# Shaping a minibinder for an Ariadne domain-containing protein

The target is an Ariadne domain-containing protein from Acariformes, and the sequence here may be just one domain of it. Its binding site is mostly helical and rich in leucine and aromatic side chains.

Target sequence: MNAREALKKYLFYYERWENHARSLRLEAQTLEQIKTRIHEKVMSNKGTWIDWQYLLDAASLLAKCRYTLQYTYPYAYYMESSRKQLFEYQQAQLEAEIENLSWKIERAETTDRGELENQMDIAEKRRSTLLKDFLSS

The starting binder has 72 residues and meets this site with two helices.

Starting design: ERRYTEEEALEIIRRLTERMGEYAGLVLAYGSRDAERRFERRYRLIKEIYRAYESGDEEAAQRLLREAERLV

The predicted pose of the binder on its target:
């Protein structure tokens, strides 16, 4: 395998890191839109800041989950193969929960609060499990 | 000025990408902003080396590999 082919292989594996980096940038815009909408609701007496805090918590957790998952891909590239299959399964599980959380945040106006908070709990547990396996290695 | 064989280039690339994995680990463990910057710098360099090889620009590839060796 020559240097060109090795670089191509590495960069192909790395595409997942870039995809999450792009999603984080786009979702930062969504977070700012959420803050603006909460401000408008509070100023129009449609609840207090505390009533809407869970949306900010959801957006913050989504970003945290993407940031964690993003950096696991370059870390896992050199992971020992006996561990790698389980770790990649955990990455896939967190990715699925990230997308579900993202979908619910985009539809927060029609998503039940309890449903959103349940998805947040699931996503955080998946993130925590992935980090625990990382830290134990 | 130093010129690298194919085997030496492969070893530099392997060590550089291994270093990037280590920085990713520091980001995961500590949220290190310094590790983020070091990771991104090396990632950009890897893409530049690949583009040099893809365009057949051997002198650019050698120059970039010398930079990469300093970062391993």
């Amino acid at each position: 395998m020559n240097a060109r082919e090795a670089l191509k292989k590495y960069l192909f594996y790395y595409e997942r890191w870039e995809n999450h980096a792009r999603s984080l940038r786009l979702e930062a815009q969504t977070l700012e839109q959420i803050k603006t909408r909460i401000h408008e609701k509070v100023m129009s007496n449609k609840g207090t800041w505390i009533d809407w805090q869970y949306l900010l918590d959801a957006a913050s957790l989504l970003a945290k989950c993407r940031y964690t998952l993003q950096y696991t891909y370059p870390y896992a590239y050199y992971m020992e193969s006996s561990r790698k299959q389980l770790f990649e399964y955990q990455q896939a599980q967190l990715e699925a929960e990230i997308e579900n959380l993202s979908w619910k945040i985009e539809r927060a106006e029609t998503t039940d609060r309890g449903e959103l908070e349940n998805q947040m709990d699931i996503a955080e547990k998946r993130r925590s499990t992935l980090l625990k396996d990382f830290l134990s290695s | 000025e130093r010129r690298y064989t194919e085997e030496e280039a492969l070893e530099i690339i392997r060590r550089l990408t291994e270093r990037m994995g280590e920085y990713a680990g520091l980001v995961l463990a500590y949220g290190s902003r310094d590790a983020e910057r070091r990771f991104e710098r090396r990632y950009r360099l890897i893409k530049e080396i690949y583009r040099a090889y893809e365009s057949g620009d051997e002198e650019a590839a050698q120059r970039l590999l010398r930079e990469a060796e300093r970062l391993v």

All structures and binding outcomes here come from computation, not measurement. Each mutant is made from the current lead and compared with it, and its mutations carry forward only if it takes over.

## The target's N-terminal end

What does Y53I do, given that Y53 on binder helix 2 rests against target A3, R4 and L7?

Predicted binding is about the same. Isoleucine keeps only R4, while binder E54 gains a salt bridge to R4 and binder I46 reaches target Y10. These additions may offset the loss of the ring.

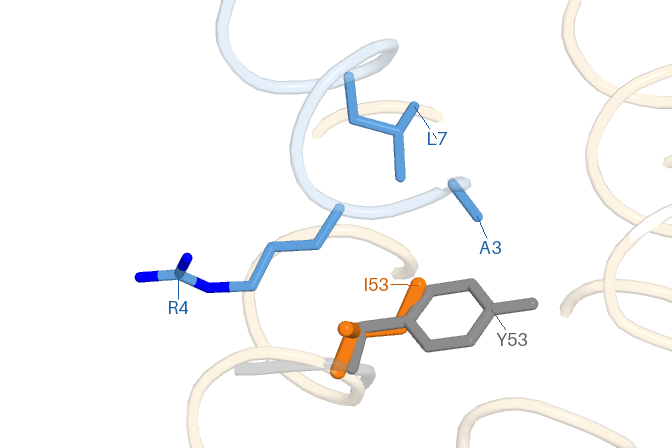
Y53I near target A3, R4 and L7, with the old side chain gray, the new one orange and target residues blue. These views use one predicted model apiece and draw its polar contacts as dashes; the description keeps to bonds found in a majority of the models.

On binder helix 1, E6 touches target N2 and hydrogen-bonds to the backbone of A3. Does removing its charge with E6Q matter?

The predicted effect is neutral. Glutamine loses N2 but keeps the hydrogen bond, suggesting that the charge is dispensable.

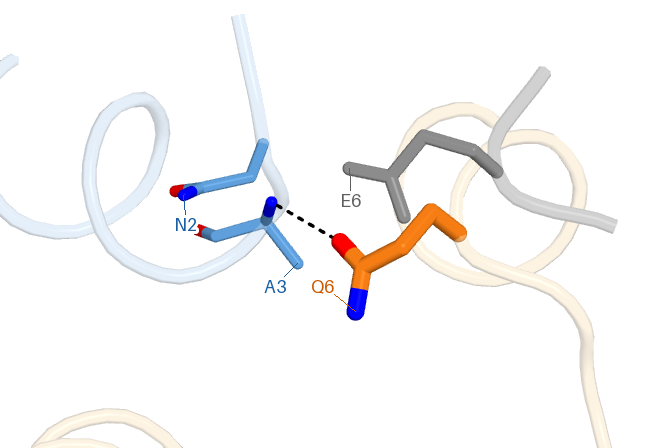
E6Q beside target N2 and A3.

## In and around the aromatic patch

How does E6D + E36P + F39V fare? Besides changing E6, it alters two binder residues on helix 2: E36, which touches and hydrogen-bonds to target Y67, and F39, which nestles among target Y14, W17, Y71 and P74.

It performs on a par with the current lead in silico. D6 only grazes target N2, P36 meets Y71, and V39 retains W17 and Y71. Binder A24 and L28 lose some tyrosine contacts, while I46 gains target Y10. The contacts do not explain why these losses cost so little.

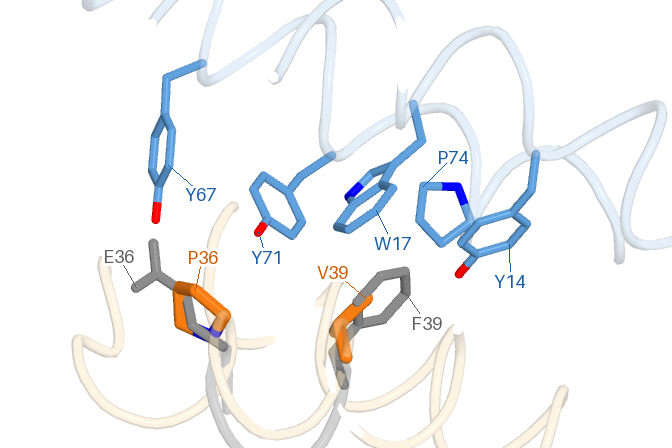
F39V and E36P with target Y14, W17, Y67, Y71 and P74.

Binder E40, one turn beyond E36, leans on target W17. What follows from E40P?

This mutant is predicted to bind far more weakly, and it cannot be placed reliably on the target. Proline lacks the backbone hydrogen needed for helical hydrogen bonding, so it may distort this stretch of helix 2, between the binder's F39 and Y43.

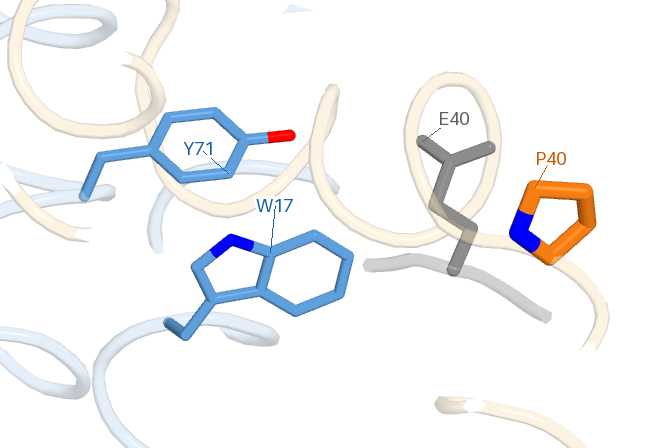
E40P overlaid on the current lead's pose, near target W17 and Y71.

What about E6D + R14L + F39Y? Binder E6 sits by target N2 and A3, binder R14 on helix 1 forms a backbone hydrogen bond with target Y78, and binder F39 lies in the aromatic patch.

The predicted effect is strongly negative. Neither D6 nor L14 holds a lasting contact, Y39 loses target Y14, and binder A24 loses target Y71 and Y75. Since E6D appeared in a tolerated mutant, R14L or the added hydroxyl at 39 is a likelier cause, though neither is isolated.

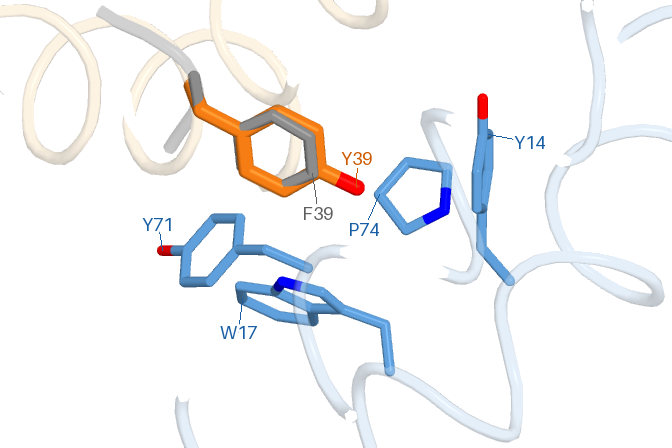
F39Y among target Y14, W17, Y71 and P74.

Binder G21 on helix 1 scarcely reaches target P74 and Y75. What happens when G21I adds a side chain?

Predicted binding hardly moves. Isoleucine contacts target P74, Y75 and Y78, but binder T17, A24 and L28 each lose contact with one of those residues. The bulk seems merely to redistribute the packing.

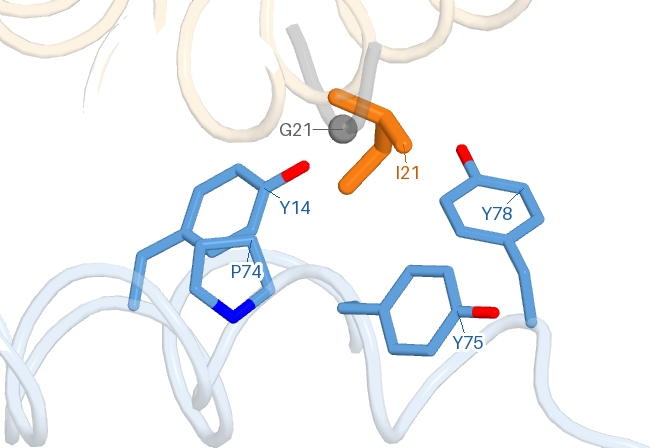
G21I with target Y14, P74, Y75 and Y78.

On binder helix 1, I13 touches target A3 and L7, A24 faces Y71, P74 and Y75, and L28 lies among T68, Y71, T72, Y75, L131 and F134. What does I13V + A24E + L28T do?

It underperforms badly in silico, with no dependable bound arrangement. Plausibly, glutamate forces charge and bulk into a snug spot, while threonine is too short and polar to replace leucine. The individual effects are not separated.

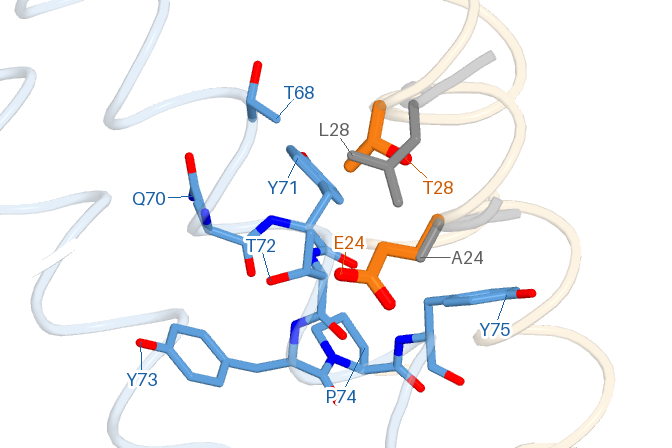
A24E and L28T overlaid on the current lead's pose, near target T68, Y71, T72, P74 and Y75.

How does E6R + A9L + A24L compare? On binder helix 1, it reverses the charge beside target N2 and A3, enlarges A9, which skims target A3, and enlarges A24 against target Y71, P74 and Y75.

The combination is predicted to impair binding severely, and its placement is uncertain. Both mutants that enlarge A24 fare poorly, which suggests limited room there, although both carry other mutations.

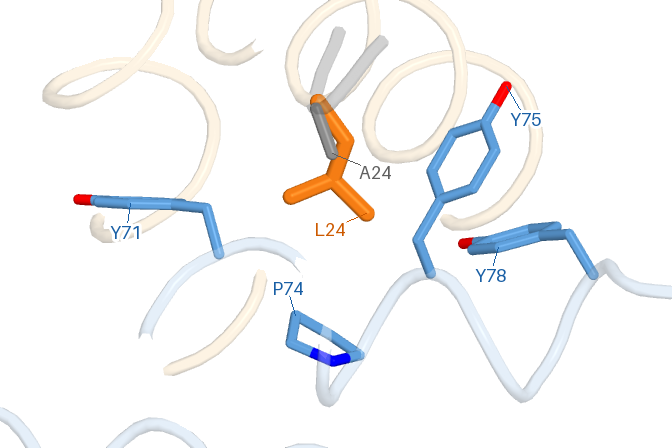
A24L facing target Y71, P74, Y75 and Y78.

Binder E36 lies against target Y67 and hydrogen-bonds to it. What is the effect of E36A?

The mutant is predicted to bind more tightly and becomes the current lead. Alanine only brushes target Y67 and Y71, and binder A24 loses Y71, so contacts do not explain the gain. Alanine may favor the helix or avoid the cost of partly burying a charge. The earlier proline also removed that charge, without a gain, but came with other mutations.

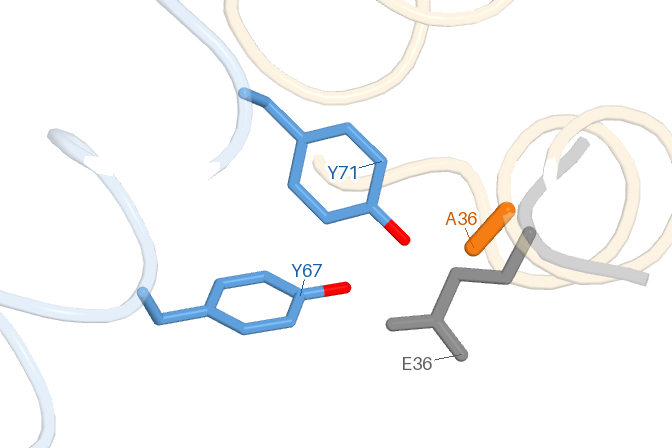
E36A beside target Y67 and Y71.

## Along the target's first helix and across to Y78

What does I13D + Y43V + I49L do? In the current lead, binder I13 touches target A3, L7 and Y10. On helix 2, Y43 meets target Y14 and W17 and hydrogen-bonds to target E18, while I49 touches target L7.

The predicted effect is roughly neutral. D13 and L49 make only glancing contacts, and V43 keeps just W17. Binder F39 picks up target Y14, which may compensate in part but hardly explains such tolerance.

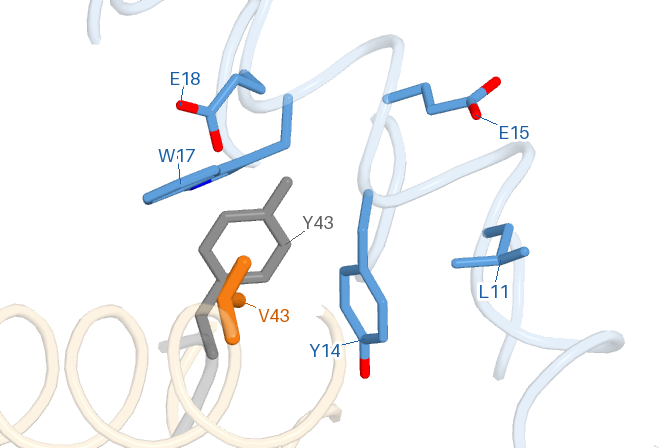
Y43V with target L11, Y14, E15, W17 and E18.

Does I13V alone, shortening the binder side chain against target A3, L7 and Y10, make a difference?

It matches the current lead in silico. Valine keeps only L7, and binder L10 and A24 also shed contacts. Together with the aspartate result, this suggests that position 13 is forgiving.

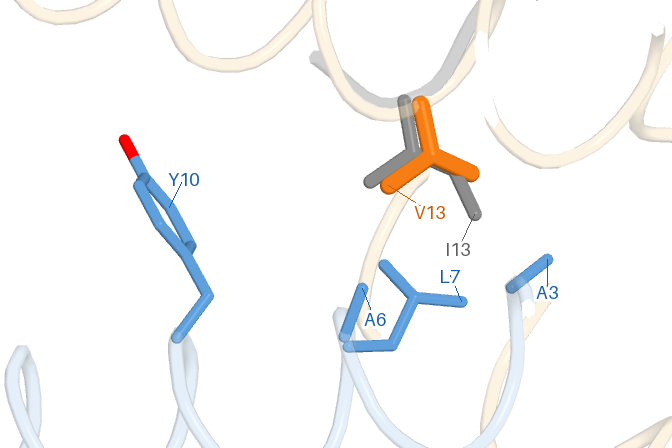
I13V near target A3, A6, L7 and Y10.

Binder E18 on helix 1 touches target Y78 and shares a backbone hydrogen bond with it. Binder G21 skims target P74, Y75 and Y78, and R44 on helix 2 has no regular partner on the target. How does E18R + G21S + R44E fare?

It outperforms the current lead in silico, so all three mutations join E36A. S21 hydrogen-bonds to the backbone of target P74, R18 stays against Y78 without the old hydrogen bond, and E44 remains out of contact. Serine may supply a polar link without isoleucine's bulk, though the two charge reversals could also contribute.

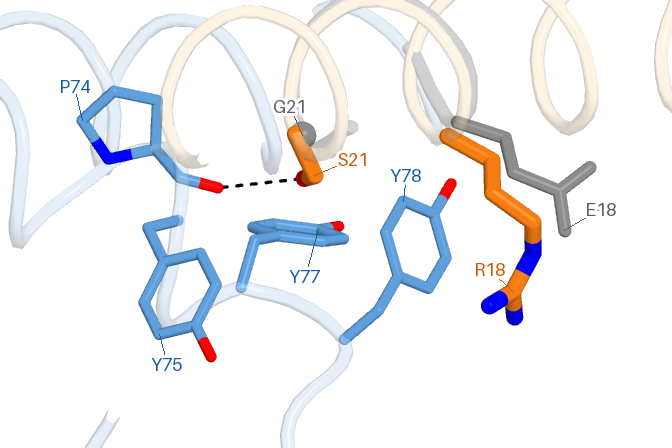
G21S and E18R with target P74, Y75, Y77 and Y78.

In this new background, binder I13 touches target A3 and L7. What does I13V do here?

Predicted binding is again essentially unchanged. Valine contacts target L7 and Y10, and binder I46 gains target Y14. These may balance the loss of binder E6's hydrogen bond and of L10's contact with target N2.

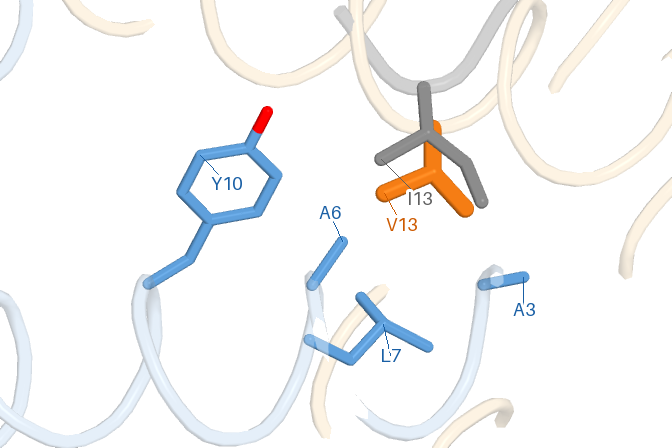
I13V beside target A3, A6, L7 and Y10.

Binder M20 on helix 1 rests on target Y14. How does an aromatic ring, M20Y, compare?

It is predicted to bind more weakly. Tyrosine keeps Y14 and adds target P74, but binder L10 loses target N2 and A3. A rigid ring may fit less easily than flexible methionine and shift the helix.

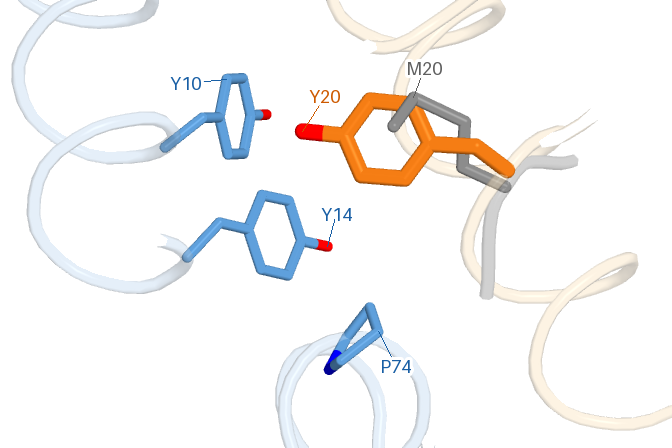
M20Y with target Y10, Y14 and P74.

What results from T17P + I49L + Y50L? Binder T17 on helix 1 touches target Y10 and Y78 and hydrogen-bonds to the latter. On helix 2, I49 meets target L7, and Y50 covers target R4, L7, K8 and L11.

The predicted effect is positive, and this mutant becomes the current lead. P17 keeps both tyrosines without the hydrogen bond, L49 keeps L7, and L50 keeps all but R4, which binder E54 now touches. Binder E6 and L10 lose contacts at the target's N-terminus. The leucines may suit both the helix and the target's leucine surface, and proline can sit well against aromatic rings, but no single mutation can be credited.

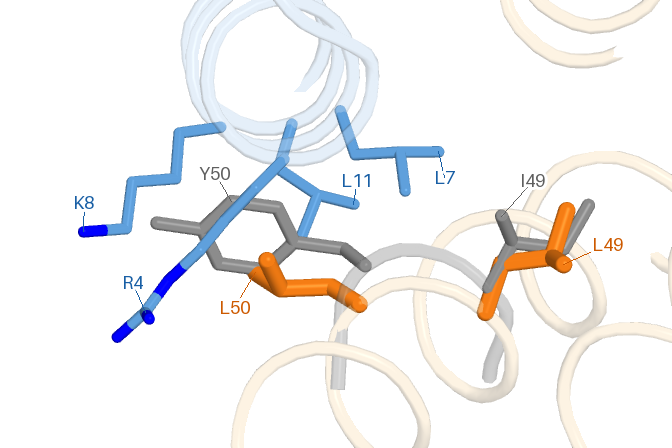
Y50L and I49L against target R4, L7, K8 and L11.

Binder M20 still lies against target Y14. What does M20H do?

It is predicted to impair binding greatly. Histidine also touches Y14, so the contacts leave the drop unexplained. As with tyrosine, a stiffer, more polar side chain may be a poor substitute for methionine.

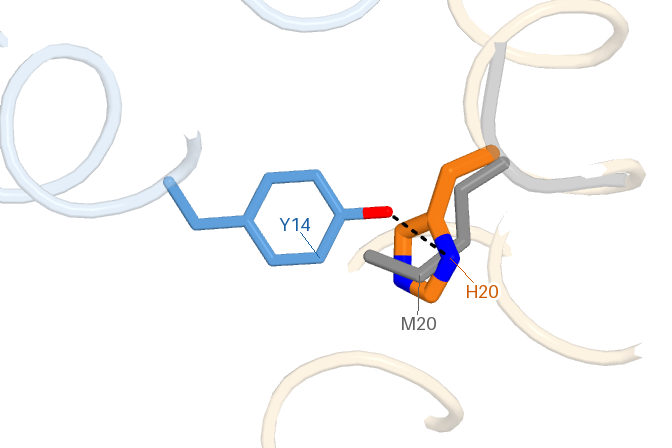
M20H beside target Y14.

## The whole interface

The best design carries T17P + E18R + G21S + E36A + R44E + I49L + Y50L. It far outperforms the starting design in silico, and its interface is predicted with confidence.

Final design: ERRYTEEEALEIIRRLPRRMSEYAGLVLAYGSRDAARRFERRYELIKELLRAYESGDEEAAQRLLREAERLV

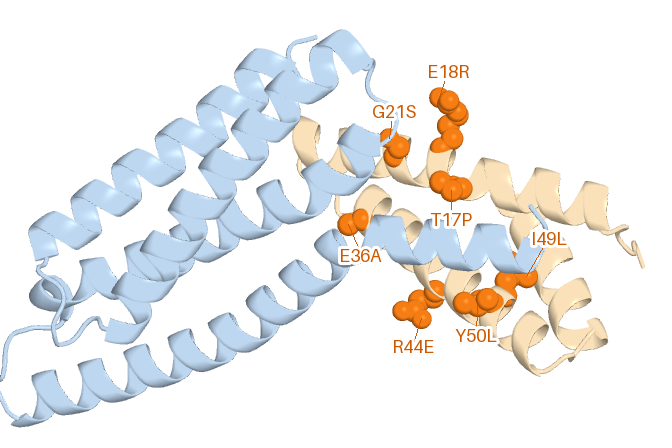
The final complex, with the target pale blue, the binder pale orange and side chains that differ from the start as orange spheres.

The predictions favor a largely nonpolar face across two helices. On binder helix 1, small A24 and hydrophobic V27 and L28 cover the region around target Y71 and Y75, while flexible M20 meets target Y14. Binder P17, R18 and S21 gather around target Y78, with serine hydrogen-bonding to the backbone of target P74 and Y75.

On binder helix 2, alanine is preferred to glutamate at 36, and aliphatic I46, L49 and L50 cover target L7 and L11. Binder F39 and Y43 engage target Y14 and W17, although each tolerates valine within a combined mutant. Binder positions 6, 13 and 53 also allow some variation.

The predictions argue against tyrosine or histidine at binder position 20 and proline at 40. With less certainty, because these mutations came in groups, they also discourage enlarging A24, making L28 short and polar, and combining R14L with F39Y.